# Nanobody design review: a Methylopila deaminase-reductase domain protein

The target was the bacterial bifunctional deaminase-reductase C-terminal domain-containing protein from Methylopila.

Target sequence: MPHIIYYAATSLDGRLAGPGDALAFLEALADPESYGDDAFEPFFDTVDAIVMGAKTFAVLQAAILADEADGWPYGDRRTIVMTRKDRIAPMAGAEVEAFAGTPRELAEALDAAGSGRVWLAGGGRLAGAFFDDDLVDEIVLTLVPTILGEGPALAEGSGIPLRDFGLKGATQGANSVALRYVRLR

Starting nanobody, numbered sequentially along the chain: EVQLVESGGGLVQAGGSLRLSCAASGFTVSLKNVTWYRQAPGKEREWVAAILGPVYIFYADSVKGRFTISRDNSKNTVYLQMNSLKPEDTAVYYCNVRYYDSSYNRRNYWGQGTQVTVSS

A model of the two together, with the target as the first chain:
Amino acid sequence: MPHIIYYAATSLDGRLAGPGDALAFLEALADPESYGDDAFEPFFDTVDAIVMGAKTFAVLQAAILADEADGWPYGDRRTIVMTRKDRIAPMAGAEVEAFAGTPRELAEALDAAGSGRVWLAGGGRLAGAFFDDDLVDEIVLTLVPTILGEGPALAEGSGIPLRDFGLKGATQGANSVALRYVRLR
Amino acid sequence: EVQLVESGGGLVQAGGSLRLSCAASGFTVSLKNVTWYRQAPGKEREWVAAILGPVYIFYADSVKGRFTISRDNSKNTVYLQMNSLKPEDTAVYYCNVRYYDSSYNRRNYWGQGTQVTVSS
Repeated sequence: MPHIIYYAATSLDGRLAGPGDALAFLEALADPESYGDDAFEPFFDTVDAIVMGAKTFAVLQAAILADEADGWPYGDRRTIVMTRKDRIAPMAGAEVEAFAGTPRELAEALDAAGSGRVWLAGGGRLAGAFFDDDLVDEIVLTLVPTILGEGPALAEGSGIPLRDFGLKGATQGANSVALRYVRLR
Repeated sequence: EVQLVESGGGLVQAGGSLRLSCAASGFTVSLKNVTWYRQAPGKEREWVAAILGPVYIFYADSVKGRFTISRDNSKNTVYLQMNSLKPEDTAVYYCNVRYYDSSYNRRNYWGQGTQVTVSS
């Protein structure tokens, strides 16, 4: 089975975004002297495949199209968009494919393909489904120093069984913290 | 050797434009946190624009709608396009790159700065 890492940032109250999928709250991280850094790049260097929900992909597309950067930032890593649609809008330079099955079916397909480490990029409903099937091996979470009060939660769903995680690291910035949790099995 | 070199500063009249460049050597700017700061004489250094990681771009309120940050990974360079310049934009502009290396050591690099002077 692949090693699945949920790598995300939230507000202090566990929101992935503000109302309307707004990412303005991440502005708090724009001053590295005040807020510290994350370790995204060394994490991403270990990733074989990326998994995200359709809404998360749409938010990412909008962010890429709005900036003047060099387009798709993840190179040739497989990106799987969990959606019931047959196809998704292509992104130049991206290796993106649709997957209509369950999280467990995807994990089995990724294992058969030899994908060792998988970044679960979100959102909260997809993450909740992965937690429900007990597929998440690791959580890396940056807490952004603000309260949103509403917006998509870190994990959403009803009746998700209790899942125990052990704290393996905490990296404190000036006003943020990055937490690493590993599934206790 | 690790270096960041800013260029593109100069003297410009109010309402004009400049494009600043921050060229990196000894490491790649891709996926890293890049922030443009400025420091006016007698003032504290303040951030103005940032690219955080792969795609997240933010601007200070004082420059929103006028400045655009971008990253060209093929040239290993970050840019700050400054339009509709005002005399209060006069400052030394610095680029800053922060990241964790492959050994998980924190790295924090500053360029030497480039002067921008906006005359009325």

All structures and binding effects here are a prediction model's presumably reasonable guesses, not measurements.

## 1. Positions 32 and 58

Mutating binder lysine 32 to asparagine and phenylalanine 58 to leucine was predicted to strengthen binding, and both were carried forward in the running best. In CDR1, Asn32 replaced a salt bridge to target Glu41 with a hydrogen bond, while binder Thr28 gained hydrogen bonds to that glutamate and binder Ser30 to the target's Pro73 backbone. In CDR2, Phe58 had rested against target Ala24, Leu26 and Glu27, whereas Leu58 only grazed the surface. Hydrogen bonds to target Ala30 and Asp31 also disappeared. The CDR1 network may have outweighed these losses, but neither mutation was tested alone.

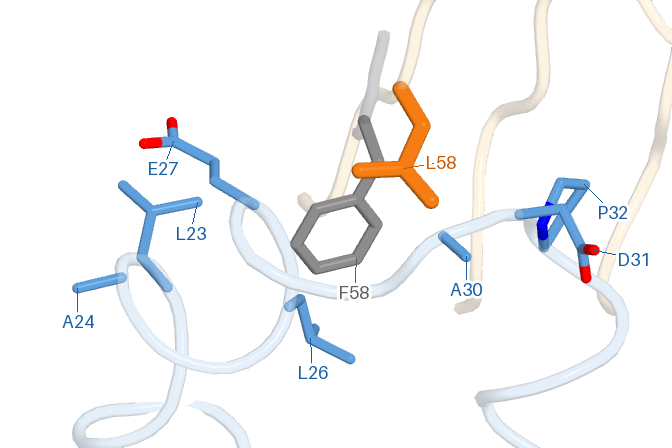
Phenylalanine 58 (gray) to leucine (orange), with target residues including Ala24, Leu26 and Glu27 in blue. The close-ups each come from a single predicted structure, whose polar contacts are dashed; some don't hold up in repeat predictions, and the text doesn't count them.

## 2. Position 31

With leucine 31 to proline, predicted affinity fell far below that of the running best. This CDR1 leucine had nestled against target Phe40, Glu41, Phe44 and Tyr74, and the variant could not be placed reliably. Proline probably reached too little of this largely aromatic patch and may have distorted the loop.

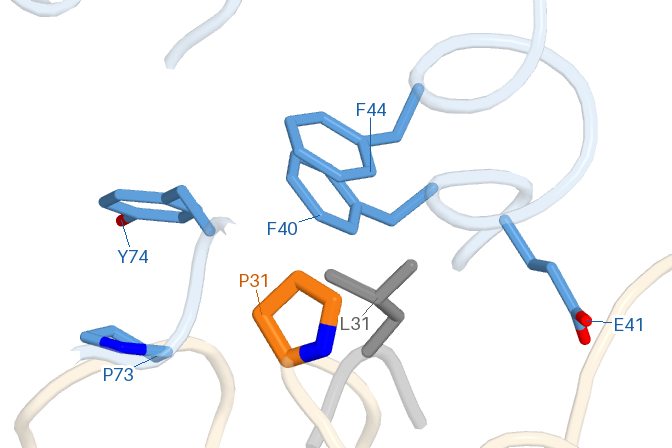
Leucine 31 to proline, beside target Phe40, Phe44 and Tyr74.

## 3. Positions 56 and 98

Combining tyrosine 56 to valine with arginine 98 to glutamate made binding much less likely, by the model. In CDR2, Tyr56 had hydrogen-bonded to the target backbone at Gly18 and Pro19 and lain against Pro19, Ala22 and Leu26. In CDR3, Arg98 had formed a salt bridge with target Asp37 and touched Glu33. No dependable pose emerged; losing the ring and introducing charge repulsion could both have contributed.

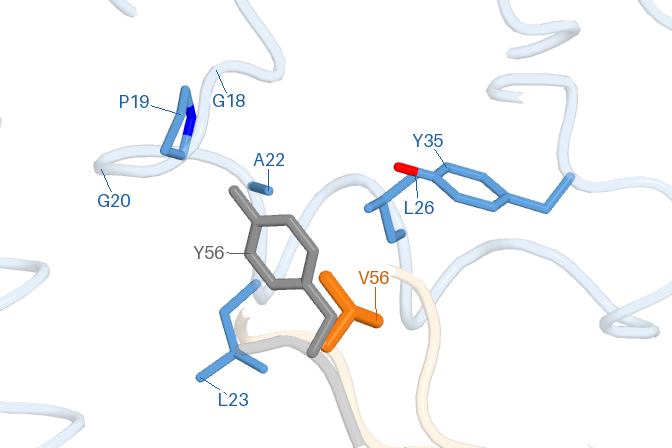
Tyrosine 56 to valine, near target Gly18, Pro19, Ala22 and Leu26.

## 4. Positions 32 and 104

The variant carrying asparagine 32 to lysine and tyrosine 104 to alanine greatly underperformed in silico. Lys32 regained its salt bridge to target Glu41, but the hydrogen bonds from binder Thr28 and Ser30 vanished, suggesting that the shorter asparagine accommodated them better. In CDR3, Ala104 also gave up the tyrosine's contacts with target Ala39 and Pro42, so either mutation could have been responsible.

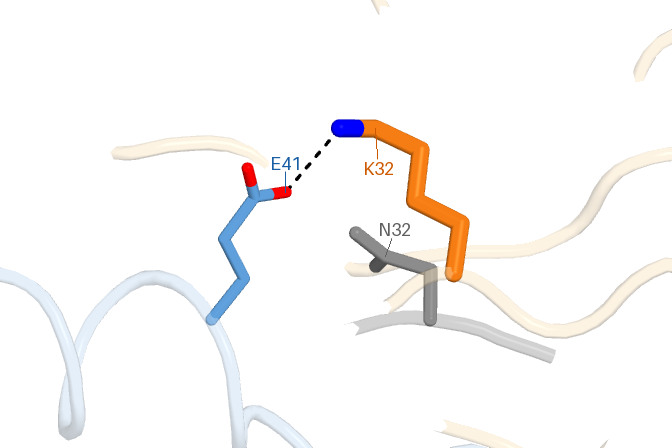
Asparagine 32 to lysine, next to target Glu41.

## 5. Positions 28 and 56

The modelled interface deteriorated sharply with threonine 28 to glutamine and tyrosine 56 to valine. Gln28 kept the backbone hydrogen bond to target Glu41 but lost the side-chain one. Val56 retained only target Leu26, and binder Asn33 parted from target Tyr35. Each mutation removed a hydroxyl, and their costs could not be separated.

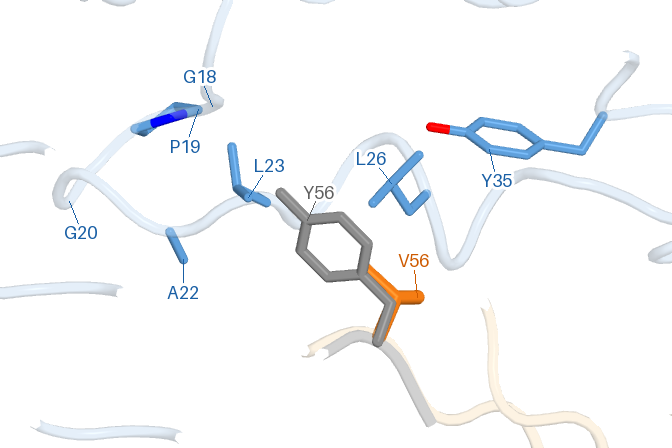
Tyrosine 56 to valine, with target Pro19, Leu26 and Tyr35.

## 6. Position 31

Changing leucine 31 to phenylalanine was predicted to weaken binding greatly. The ring met the same target residues as leucine, but binder Ser30 lost its hydrogen bond to target Pro73, and binder Pro54 lost contact with target Leu60. The extra bulk may have displaced these neighbors.

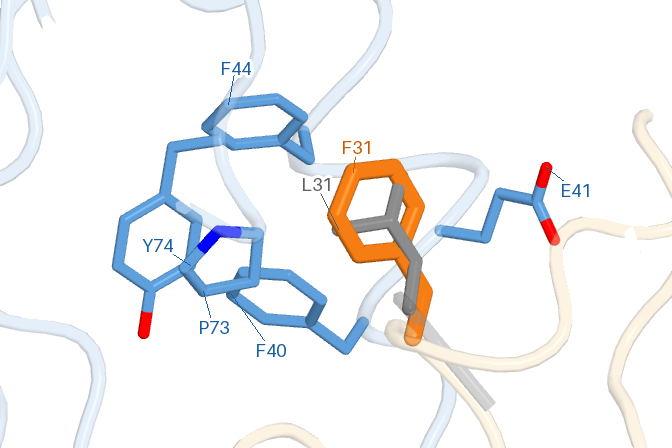
Leucine 31 to phenylalanine, among target Phe40, Phe44, Pro73 and Tyr74.

## 7. Positions 30 and 32

After serine 30 to isoleucine and asparagine 32 to isoleucine, the model judged binding far less likely and settled on no credible pose. The original side chains had hydrogen-bonded to the target's Pro73 backbone and Glu41, respectively. Isoleucine's hydrocarbon side chain could replace neither bond, which plausibly loosened CDR1.

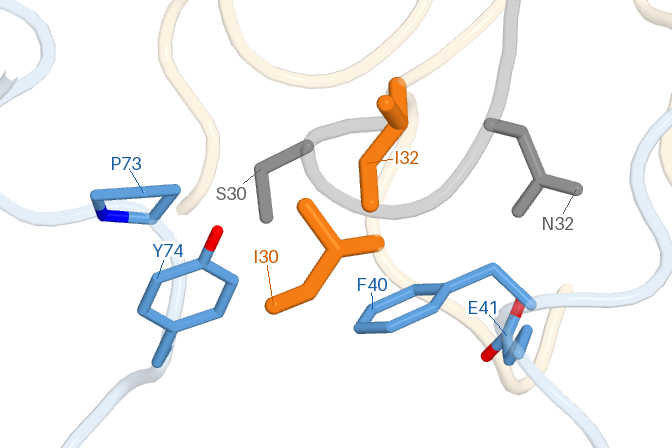
Serine 30 and asparagine 32, each to isoleucine, overlaid on the earlier pose near target Glu41 and Pro73.

## 8. Position 31

Leucine 31 to glycine gave much lower predicted affinity, with no trustworthy placement. Glycine left no side chain to meet target Phe40, Phe44 and Tyr74. Together with proline and phenylalanine, it suggested that this site required leucine's size and shape as well as its hydrophobicity.

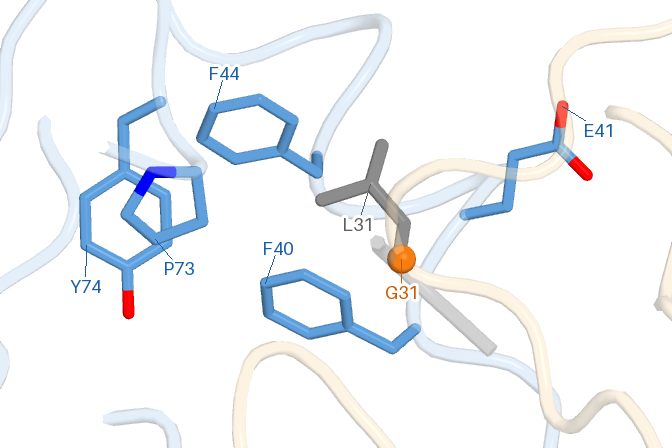
Leucine 31 to glycine, beside target Phe40, Phe44 and Tyr74.

## 9. Position 32

The single mutation of asparagine 32 to aspartate underperformed heavily in silico, leaving the pose uncertain. Aspartate is similar in size, but it replaced the amide that had hydrogen-bonded to target Glu41 with a negative charge. Loss of the donor and repulsion between carboxylates were the likely causes.

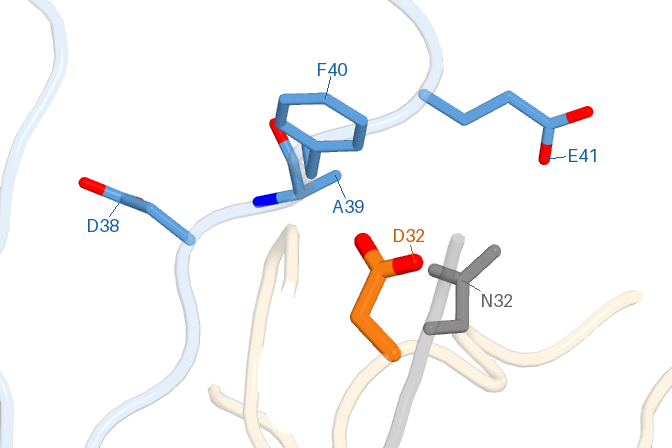
Asparagine 32 to aspartate, near target Asp38 and Glu41.

## 10. Position 27

Mutating phenylalanine 27 to arginine left the nanobody much less likely to bind, by the model, and without a reliable pose. Phe27 had only brushed target Glu41, so the contacts did not explain the result. The ring may instead have supported the fold of CDR1.

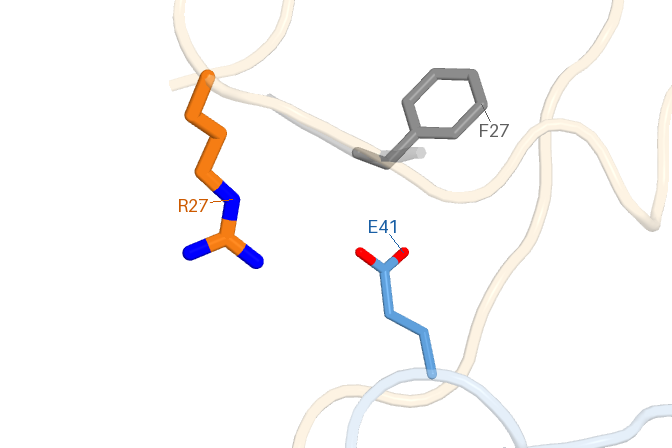
Phenylalanine 27 to arginine, superimposed on the earlier pose beside target Glu41.

## 11. Positions 56 and 104

Predicted affinity was lower with tyrosine 56 to isoleucine and tyrosine 104 to isoleucine. Ile56 still touched target Leu26 but lacked the hydrogen bonds to the target backbone, and Ile104 made no lasting contact. Binder Tyr100 shifted from target Asp38 to Pro42, perhaps covering some of the vacated surface.

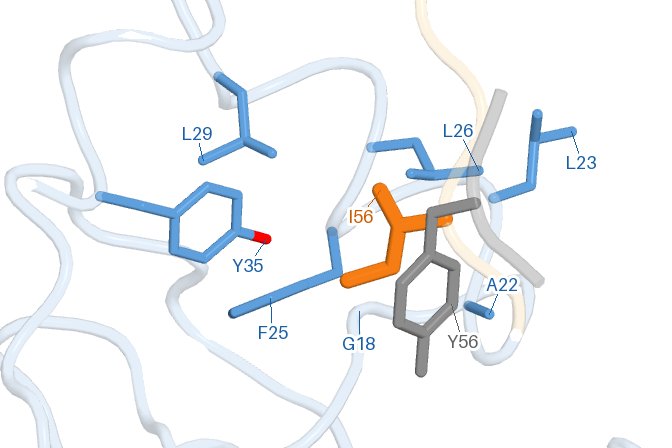
Tyrosine 56 to isoleucine, with target Gly18, Ala22 and Leu26.

## 12. Positions 52 and 104

Leucine 52 to arginine, paired with tyrosine 104 to asparagine, made the modelled interface deteriorate severely. In CDR2, Leu52 had lain against target Pro32 and Tyr35; arginine lost the proline but hydrogen-bonded to target Tyr35 and the Leu29 backbone. Asn104 found no stable partner, and binder Tyr100 shifted as before. The new bonds apparently could not offset the lost nonpolar contacts.

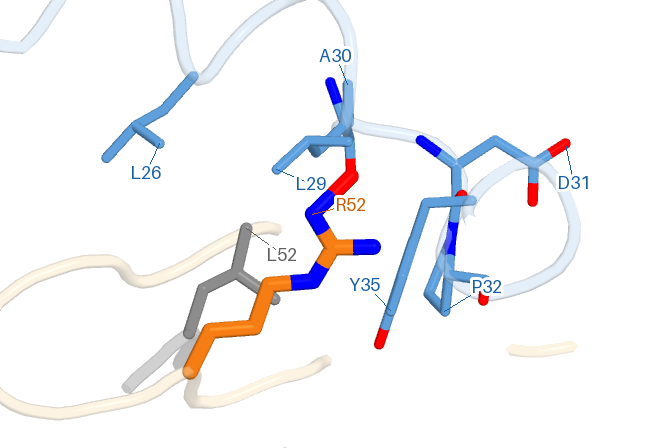
Leucine 52 to arginine, near target Leu29, Pro32 and Tyr35.

## 13. Positions 52 and 58

Together, leucine 52 to tyrosine and leucine 58 to glycine were predicted to weaken binding substantially. The nanobody adopted a different pose, with Tyr52 hydrogen-bonding to target Glu33 and the Glu41 backbone, and Gly58 just skimming target Glu27. The new contacts thus belonged to a rearranged interface and could not be read as additions to the old one.

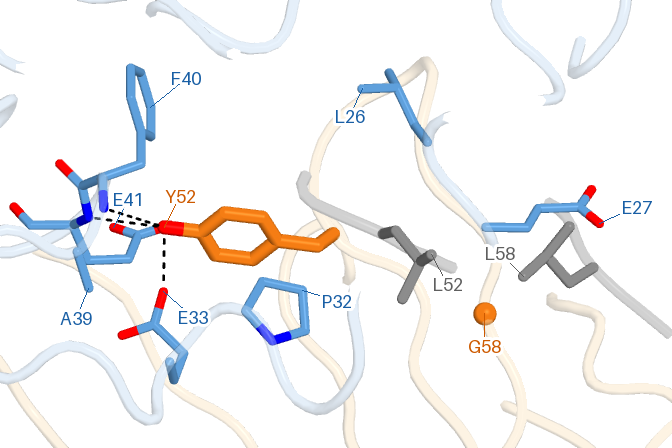
Leucine 52 to tyrosine and leucine 58 to glycine, with target Glu27, Pro32, Glu33 and Glu41.

## 14. Position 55

Valine 55 to phenylalanine underperformed the running best by a wide margin in silico, yielding no convincing pose. This CDR2 valine had fitted against Leu60 and Ala63 on a target helix, where there was probably too little room for a ring.

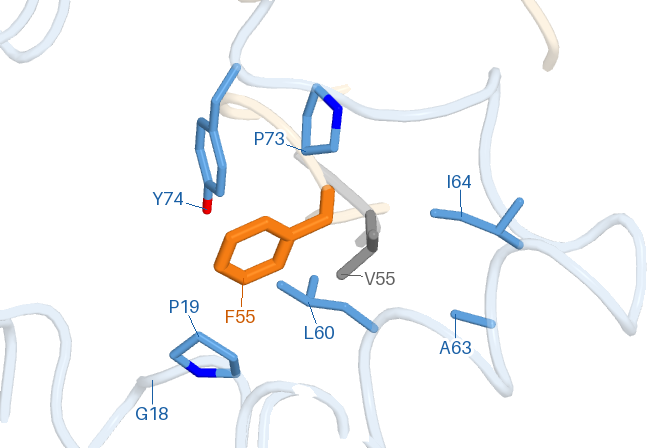
Valine 55 to phenylalanine, beside target Leu60, Ala63 and Ile64.

## 15. Position 98

Predicted affinity dropped steeply on mutating arginine 98 to lysine, and the model could not place the variant with confidence. Positive charge alone therefore seemed insufficient near target Glu33 and Asp37. Arginine's longer reach and flat, hydrogen-bonding guanidinium group may have mattered.

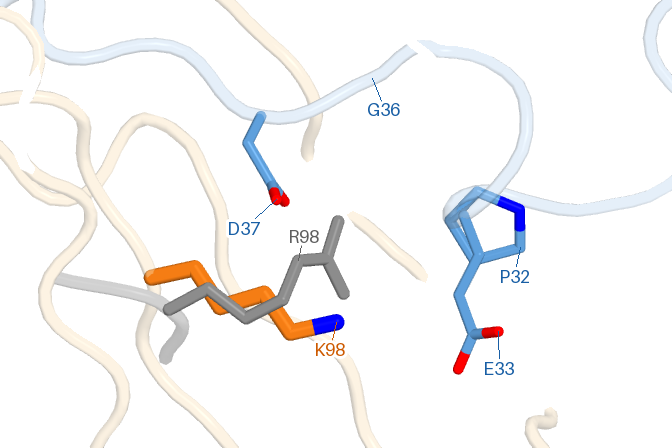
Arginine 98 to lysine, overlaid on the earlier pose near target Glu33 and Asp37.

## 16. Position 53

With glycine 53 to glutamine, the modelled interface improved, and this variant became the running best. The CDR2 glycine had made no consistent contact, whereas Gln53 reached target Phe40. Covering more of that ring apparently outweighed the contacts lost between binder Asn33 and target Tyr35, and between binder Leu52 and target Pro32.

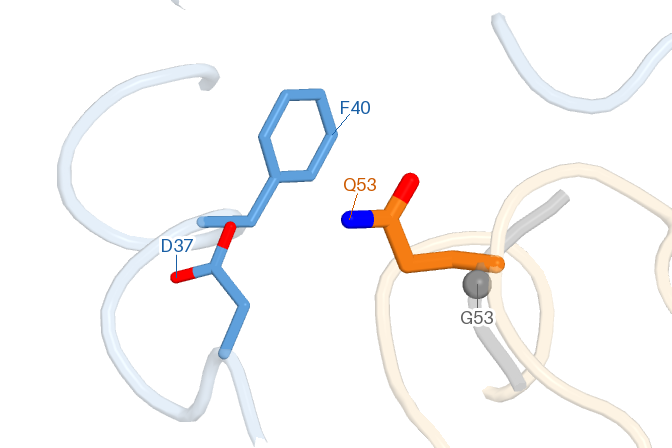
Glycine 53 to glutamine, with target Asp37 and Phe40.

## The final design and the target's preferences

Variant 16 was the best overall, combining lysine 32 to asparagine, glycine 53 to glutamine and phenylalanine 58 to leucine. It far outperformed the starting nanobody in silico, although confidence in its interface was only moderate.

Final sequence: EVQLVESGGGLVQAGGSLRLSCAASGFTVSLNNVTWYRQAPGKEREWVAAILQPVYILYADSVKGRFTISRDNSKNTVYLQMNSLKPEDTAVYYCNVRYYDSSYNRRNYWGQGTQVTVSS

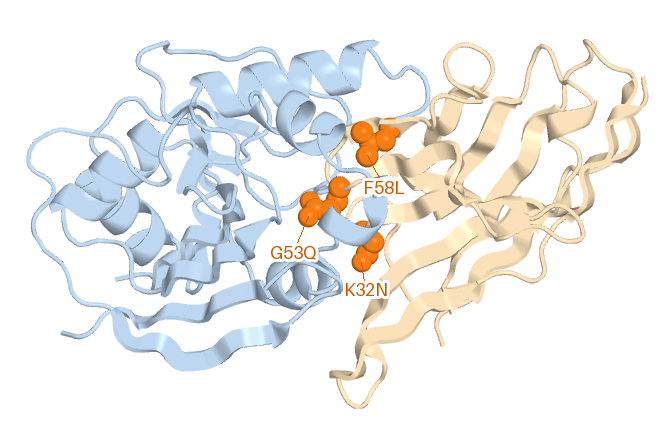
The final complex, with the target pale blue, the binder pale orange and the mutated side chains as orange spheres.

The predictions favored a binder that covered the target's Phe40, Phe44, Pro73 and Tyr74 patch with its own Leu31, Gln53 and Pro54. Around it, they preferred short, neutral hydrogen-bonding side chains: Thr28 and Asn32 for target Glu41, and Ser30 for the target's Pro73 backbone. They also favored compact Val55 against the target's Leu60 helix and Arg98 facing the acidic stretch from target Glu33 to Asp38. Support for binder Thr28, Ser30, Leu52, Tyr56, Leu58 and Tyr104 came only from paired mutations, and Tyr104 was not among the final contacts.

By the model, the changes to avoid in the binder were resizing Leu31, enlarging Val55, putting an acid at position 32, substituting lysine for Arg98 or arginine for Phe27 and, less certainly, trading Tyr56 for an aliphatic side chain.